# Mutating a minibinder against a phasin

The surface covered by this binder was a largely helical stretch of a phasin protein from Pseudooceanicola, where aromatic and aliphatic side chains lie among polar ones. Every binding verdict here is a prediction drawn from a computed structure, and nothing was measured.

Target sequence: MAKEDTFLAQLAGMNPALKVYEAWMRGTTDLMAFAAKRFEKDLEFQKSLITAKPQDLPHLQMQFWQGVLDDYHEEAGRMVSYAREAGVPNI

Starting minibinder, 92 residues: SSEEEKEFLKNIIEATLEELEEDYGDDDETLADVVDAIKDLADDIVNGKDTSETHQKLVEAMSNYSLKNSISGGALMLIYFIFLVLALLPKN

The two are predicted to dock like this:
Amino acid sequence: MAKEDTFLAQLAGMNPALKVYEAWMRGTTDLMAFAAKRFEKDLEFQKSLITAKPQDLPHLQMQFWQGVLDDYHEEAGRMVSYAREAGVPNI
Amino acid sequence: SSEEEKEFLKNIIEATLEELEEDYGDDDETLADVVDAIKDLADDIVNGKDTSETHQKLVEAMSNYSLKNSISGGALMLIYFIFLVLALLPKN
Repeated sequence: MAKEDTFLAQLAGMNPALKVYEAWMRGTTDLMAFAAKRFEKDLEFQKSLITAKPQDLPHLQMQFWQGVLDDYHEEAGRMVSYAREAGVPNI
Repeated sequence: SSEEEKEFLKNIIEATLEELEEDYGDDDETLADVVDAIKDLADDIVNGKDTSETHQKLVEAMSNYSLKNSISGGALMLIYFIFLVLALLPKN
């Protein structure tokens, strides 16, 4: 009984470090998926530029950057959520 | 989170952006416009203000920058910086 209580206390002390590791692994995986998605969208945008008329370029650029900033805002929100899960104080 | 922590992050972000503008902005007015738009958006976020106008300002600034320059390593650096700013700022 006393040996098992000591073992359980040791596991409880390791739990916070496992949460941090898990959060960082999840965040890293999510960033890789995000980068791949952005790369695909960037390629589609470059393809649209090849056939675009000059008068359409400002609109296409604005649409593209609107999407980029919206996507980055969402991703930043997910990163903050992962940091909160790991116990990092909000700033 | 305290208002002091938000102000500290804002000051670090502004100092970084001012260095970028000093190093490159005089030679590229579209980059200076991007830097200014980032500062204004970050200020609205830190102060909990509505971001509709500054968000649109940054969209327009990035569009003009990309028209003058390619989507290049410079644009990726700016996107990375914006991502860091947004990731460090609390949403509520």

At the start, the binder's helix 3 ran along the target from L57 to D70, while helix 4 reached target Y72. Each round mutated the baseline, meaning the best design so far.

## Round 1: F83->L

In the F83->L variant, the predicted interaction with the target was weakened. Binder F83, on helix 4, had rested against target Y72, and with leucine there the binder could not be placed reliably. Leucine is hydrophobic too, but probably could not replace the broad face of a ring. F83 stayed.

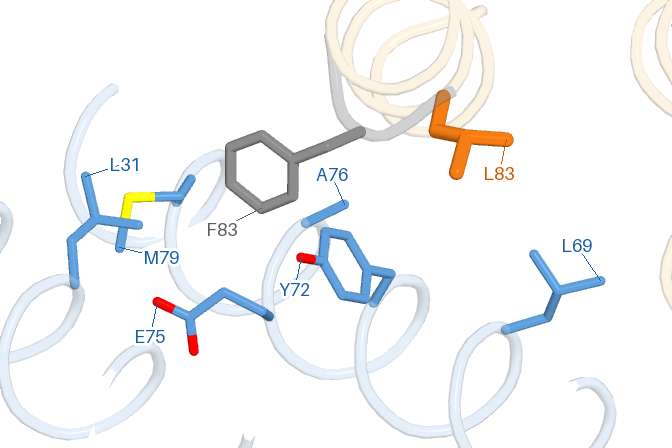
F83->L near target L69 and Y72, overlaid on the earlier pose, with the old side chain gray, the new one orange and target residues blue. In every panel, a dashed line is a polar contact in that particular model; the text follows the consensus of the predictions, so the two can differ.

## Round 2: E5->T and L84->F

When E5->T and L84->F were introduced, the modelled complex was tighter. Binder L84 had lacked a steady partner, whereas F84 reached target L31, Y72 and M79. On helix 1, T5 lost the glancing contact of E5 with target N90. The pose shifted, and binder S66 moved its hydrogen bond from target W65 to Q61. The added ring is a plausible cause, although neither mutation was tested alone. Both entered the baseline.

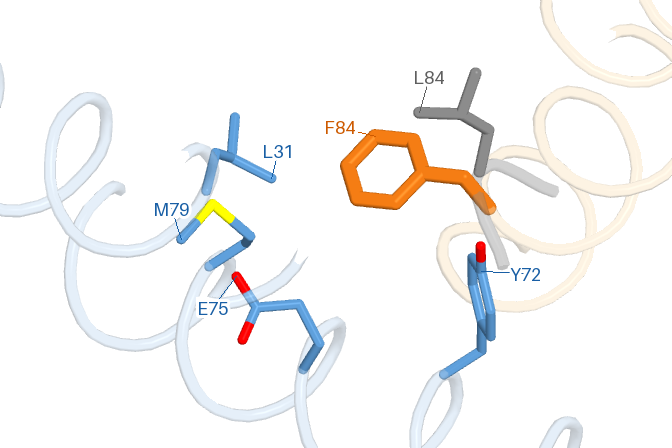
L84->F among target L31, Y72 and M79, with the old binder overlaid on the new pose.

## Round 3: M62->R

For M62->R, the predicted verdict was a greatly impaired binder. The binder's M62, on helix 3, had lain against target W65, and the variant had no dependable pose. Burying a charge where a flexible nonpolar chain had met the tryptophan was probably costly. The methionine was kept.

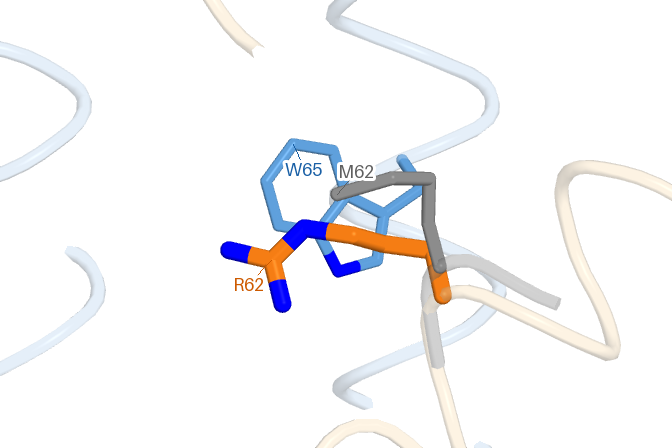
Binder M62->R beside target W65, overlaid on the earlier pose.

## Round 4: S63->I and F83->M

With S63->I and F83->M, the computed association was far weaker than in the baseline. Binder S63 had sat against target Q61 and M62, while binder F83 by now touched target W65, V68, L69 and Y72. The variant's placement was uncertain. Losing the ring echoed round 1, but a bulkier residue at 63 may also have hurt. Both mutations were dropped.

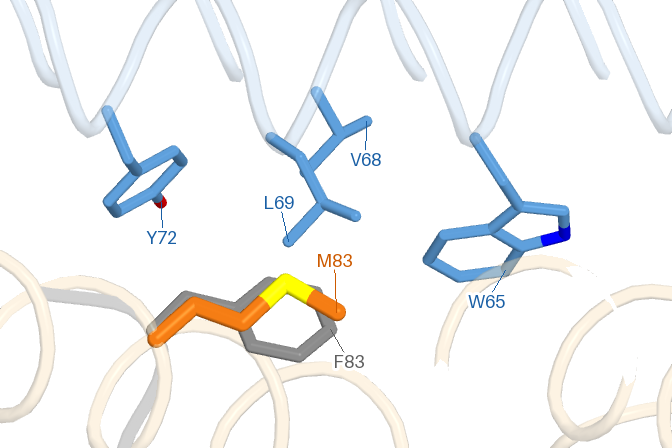
F83->M with target W65, V68, L69 and Y72.

## Round 5: F83->S and A87->L

When it came to F83->S and A87->L, predicted binding got much worse. Both original helix 4 residues had contacted target Y72, and no trustworthy pose emerged without them. Serine removes nearly all of phenylalanine's nonpolar surface, a likely source of harm, though the leucine's share could not be separated here. The baseline stood.

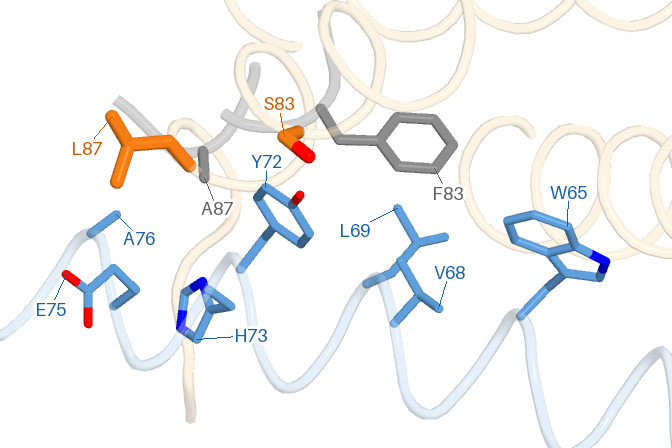
F83->S and A87->L near target W65, Y72 and A76, overlaid on the earlier pose.

## Round 6: H55->L

In the H55->L variant, the modelled interaction was weakened. Binder H55, on helix 3, had leaned on target L69, and the variant could not be positioned with confidence. Leucine would seem a natural partner for another leucine, so that contact did not explain the loss; perhaps the site preferred a polar group. The mutation was discarded.

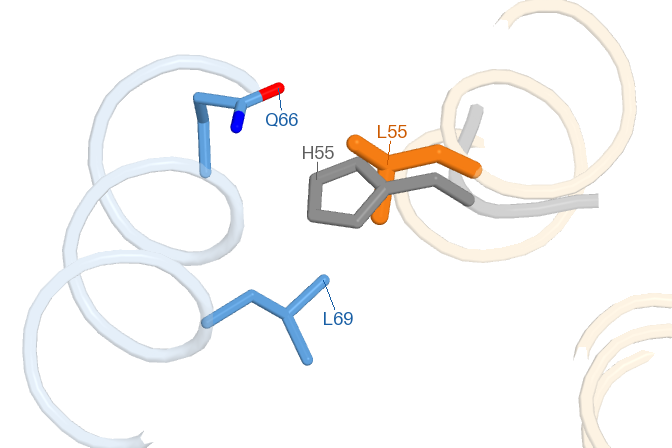
H55->L beside target Q66 and L69.

## Round 7: Y80->F

When Y80->F was introduced, the predicted complex was weaker. Binder Y80, on helix 4, had hydrogen-bonded to target D42 while its ring met target W65 and Y72. The variant's pose was unresolved, but phenylalanine lacks only the hydroxyl, which suggests that the bond to the aspartate mattered. Y80 was retained.

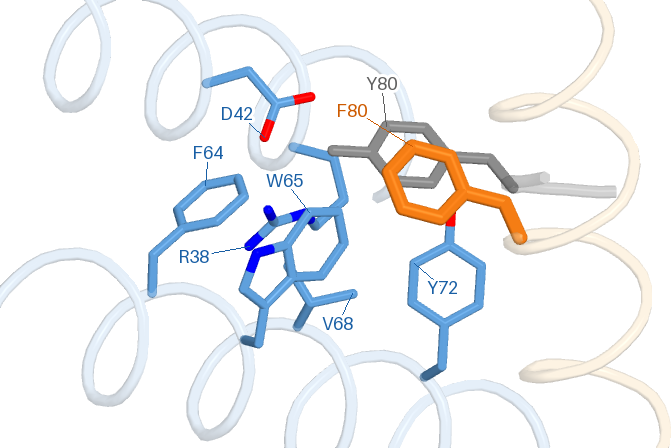
Y80->F with target D42, W65 and Y72.

## Round 8: S63->T

For S63->T, the computed verdict was a roughly equivalent binder. Threonine touched target Q61 and M62 as serine had, so an extra methyl group apparently fitted. Elsewhere, target W65 gained a hydrogen bond with binder S66 and lost its contact with binder V59. With no clear advantage, the baseline was unchanged.

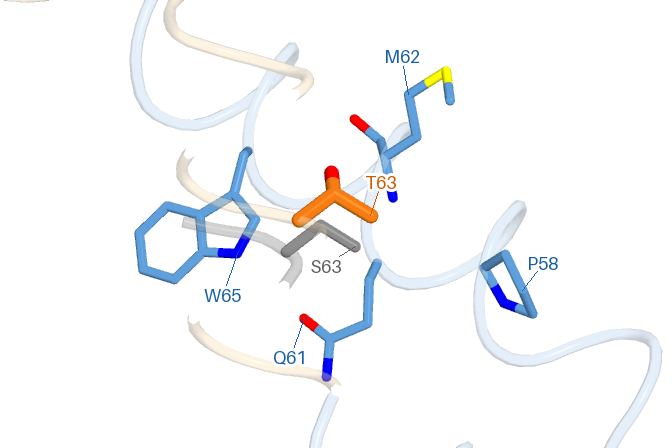
S63->T beside target Q61 and M62.

## Round 9: S66->Y and Y80->M

With S66->Y and Y80->M, binding was predicted to be far weaker than in the baseline. Binder S66 and Y80 had hydrogen-bonded to target Q61 and D42 respectively, and both had touched target W65. No reliable arrangement replaced this one. Methionine cannot supply the tyrosine's hydroxyl, and a ring at 66 may have crowded the interface. Neither was kept.

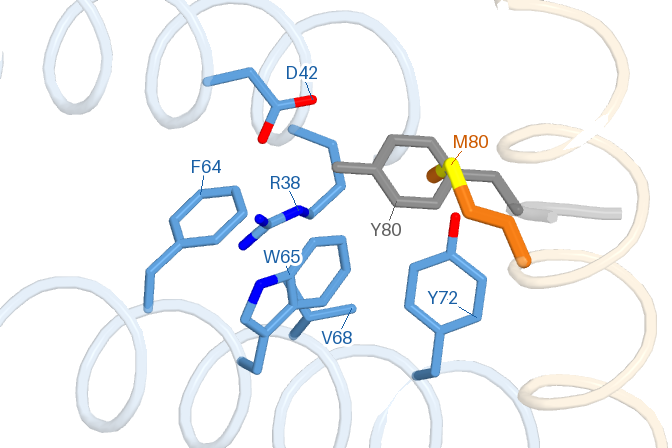
Y80->M with target D42, W65, V68 and Y72.

## Round 10: V59->H and S63->N

As for V59->H and S63->N, modelled binding got much worse. Binder V59 had nestled among target M62, W65 and Q66, one helical turn from binder S63. The variant found no convincing pose. Both replacements are larger and polar, so either could have been hard to bury there. The pair was rejected.

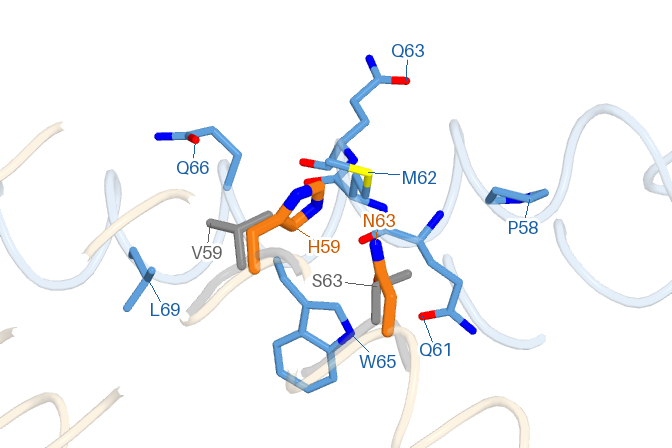
V59->H and S63->N near target Q61, M62, W65 and Q66, overlaid on the earlier pose.

## Round 11: S63->Q

In the S63->Q variant, the predicted interaction was greatly weakened. Serine's fit against target Q61 and M62 gave way to an uncertain placement. Because this mutation came alone, it implicated binder position 63 directly: there seemed to be room for threonine but not for a long side chain. The baseline was unchanged.

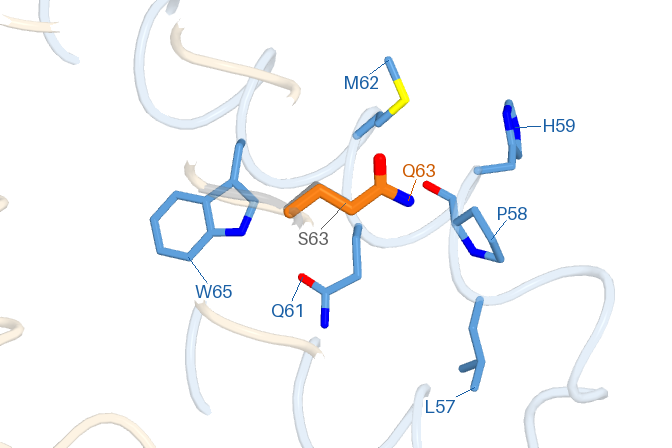
S63->Q near target P58, Q61 and M62, overlaid on the earlier pose.

## Round 12: S63->A

When S63->A was introduced, the computed complex was tighter. Alanine kept the same partners, target Q61 and M62, so the contacts alone did not explain the gain. It favors helices and has no hydroxyl to strip of water, which may have suited this close approach. A63 joined the baseline.

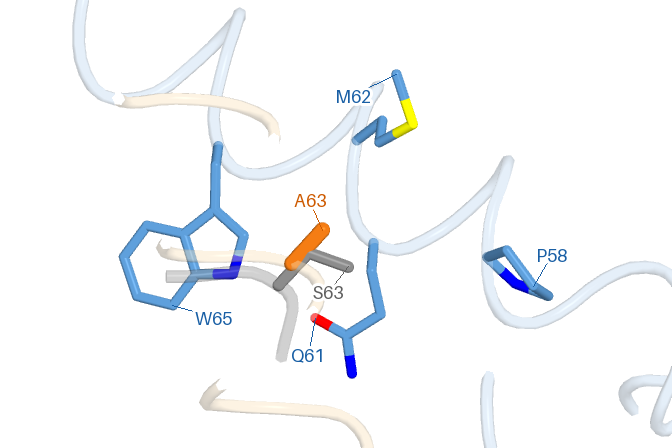
S63->A beside target Q61 and M62.

## Round 13: H55->N and K91->H

For H55->N with K91->H, the predicted verdict was an improved binder. Binder position 55 traded its contact with target L69 for a hydrogen bond to target Q66, a natural pairing of two amides. On helix 4, H91 brushed target H73, where K91 had made no lasting contact. Either could have helped, and both were carried forward.

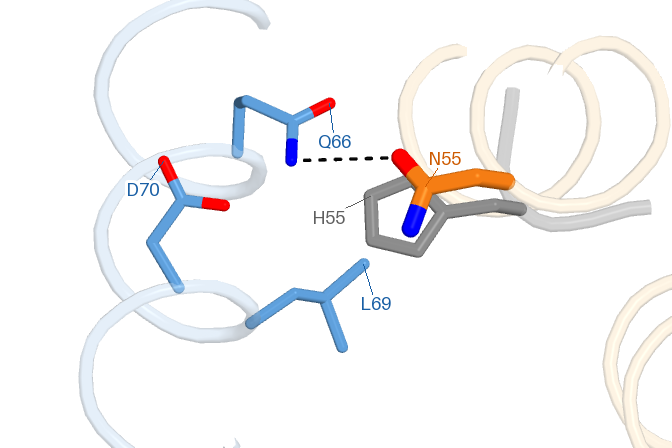
H55->N with target Q66, L69 and D70.

## Round 14: S66->Q and L67->Y

With S66->Q and L67->Y, the modelled association was far weaker than in the baseline. Binder position 66 stayed against target W65 and switched its hydrogen bond there from target Q61. Binder L67 had fitted against target L57, P58 and Q61, but tyrosine only grazed the last of these. That lost packing may have been the greater cost, though the mutations were not separated. Both were dropped.

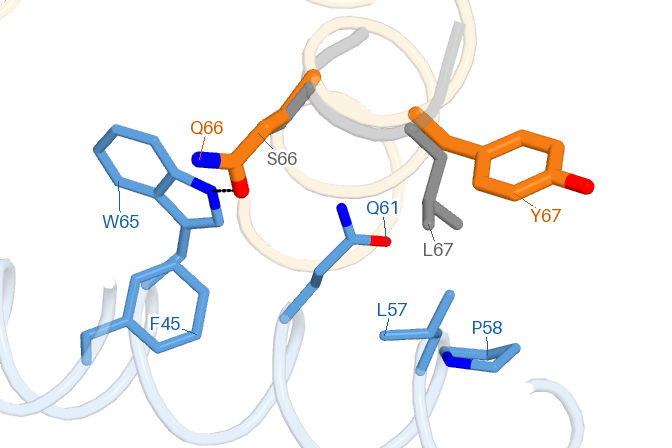
S66->Q and L67->Y with target L57, P58, Q61 and W65.

## Round 15: V59->M and A63->L

When it came to V59->M and A63->L, predicted binding got much worse. Binder V59 and A63 had together covered target Q61, M62, W65 and Q66, and the variant had no credible placement. Both replacements were nonpolar, so size seemed the likelier problem, consistent with glutamine at 63. Neither was adopted.

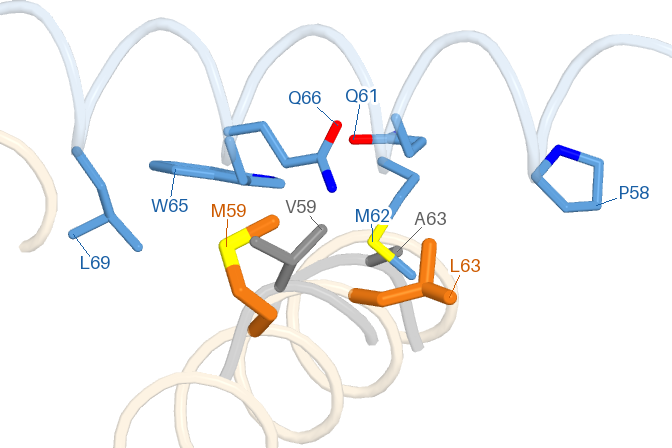
V59->M and A63->L with target Q61, M62, W65 and Q66.

## Round 16: A87->L

In the A87->L variant, the computed interaction was weakened. Leucine kept alanine's contact with target Y72 and added target A76, while binder F84 picked up target L31. However, binder L76 lost target W65, and binder S66 moved its hydrogen bond from target Q61 to W65. The extra bulk may have disturbed the fit farther along the helix. A87 stayed.

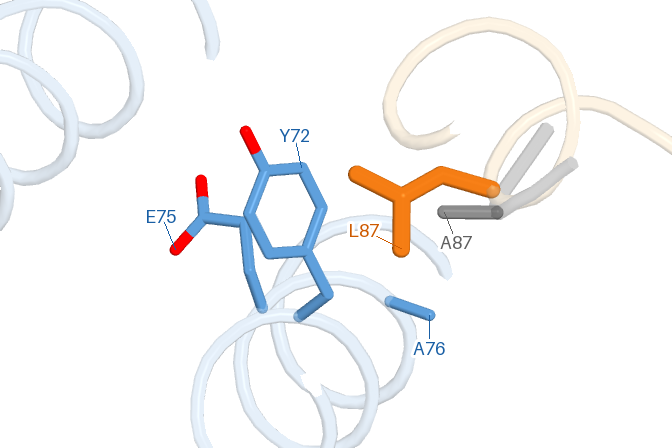
A87->L near target Y72 and A76, with the old binder overlaid on the new pose.

## Round 17: N92->Q

When N92->Q was introduced, the predicted complex was tighter. The binder's terminal residue had lacked a stable partner, but glutamine, one methylene longer, lightly touched target N90 and I91. Binder H91 also gained contact with target V80 and a backbone hydrogen bond to target R84, so the benefit may have been partly indirect. Q92 entered the baseline.

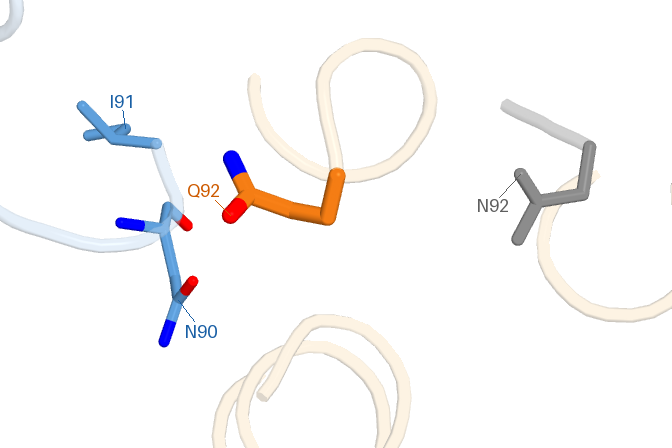
N92->Q near target N90 and I91, with the old binder overlaid on the new pose.

## Round 18: P90->A

For P90->A, the modelled verdict was an improved binder. Proline had made no consistent contact, and alanine only skimmed target H73. Binder H91, however, left target V80 to lie against target H73 and hydrogen-bond to its backbone, while binder T5 bonded to the backbone of target N90. Removing proline's backbone constraint probably let the end of helix 4 settle differently. A90 was kept.

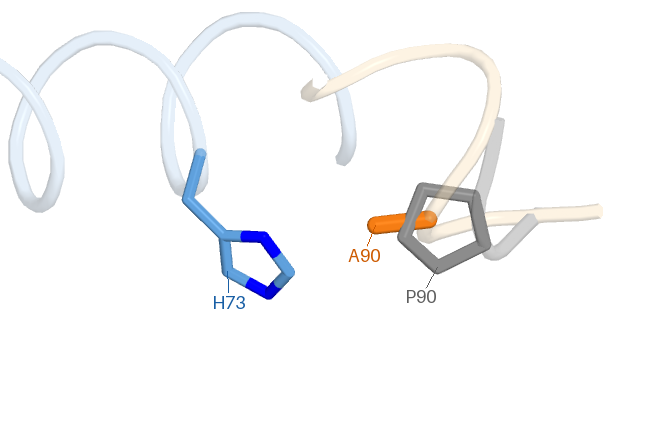
P90->A beside target H73.

## The resulting design

The best design came from round 18 and carried E5->T, H55->N, S63->A, L84->F, P90->A, K91->H and N92->Q. It was predicted to bind far better than the starting design, with a confidently modelled interface.

Final sequence: SSEETKEFLKNIIEATLEELEEDYGDDDETLADVVDAIKDLADDIVNGKDTSETNQKLVEAMANYSLKNSISGGALMLIYFIFFVLALLAHQ

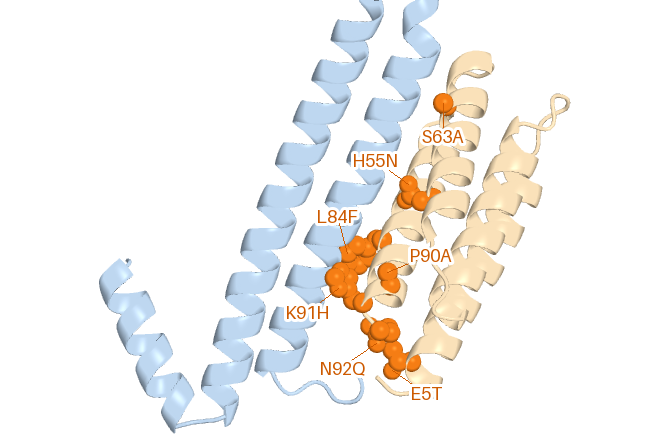
The whole final complex, with the target pale blue, the binder pale orange and side chains that differ from the start as orange spheres.

## What this target wants from a binder

The predictions favored a nonpolar core around target W65 and Y72. On binder helix 4, that meant aromatic rings: F83 across both residues, Y80 with its hydroxyl bonded to target D42, and probably F84 reaching target M79. Beside them, binder position 87 did better with alanine than with leucine.

On binder helix 3, the models favored methionine at 62 against target W65 and a small residue at 63, with alanine the best tried. V59, S66 and L67 also seemed worth keeping, although they were only changed in double mutants.

At the edges, predicted binding benefited from polar binder residues, N55 and H91 as a pair and Q92 at the terminus, and from alanine in place of proline at 90. The predictions argued against long side chains at binder position 63, arginine at 62, leucine at 55 or 87, and removing either the ring at 83 or the hydroxyl at 80.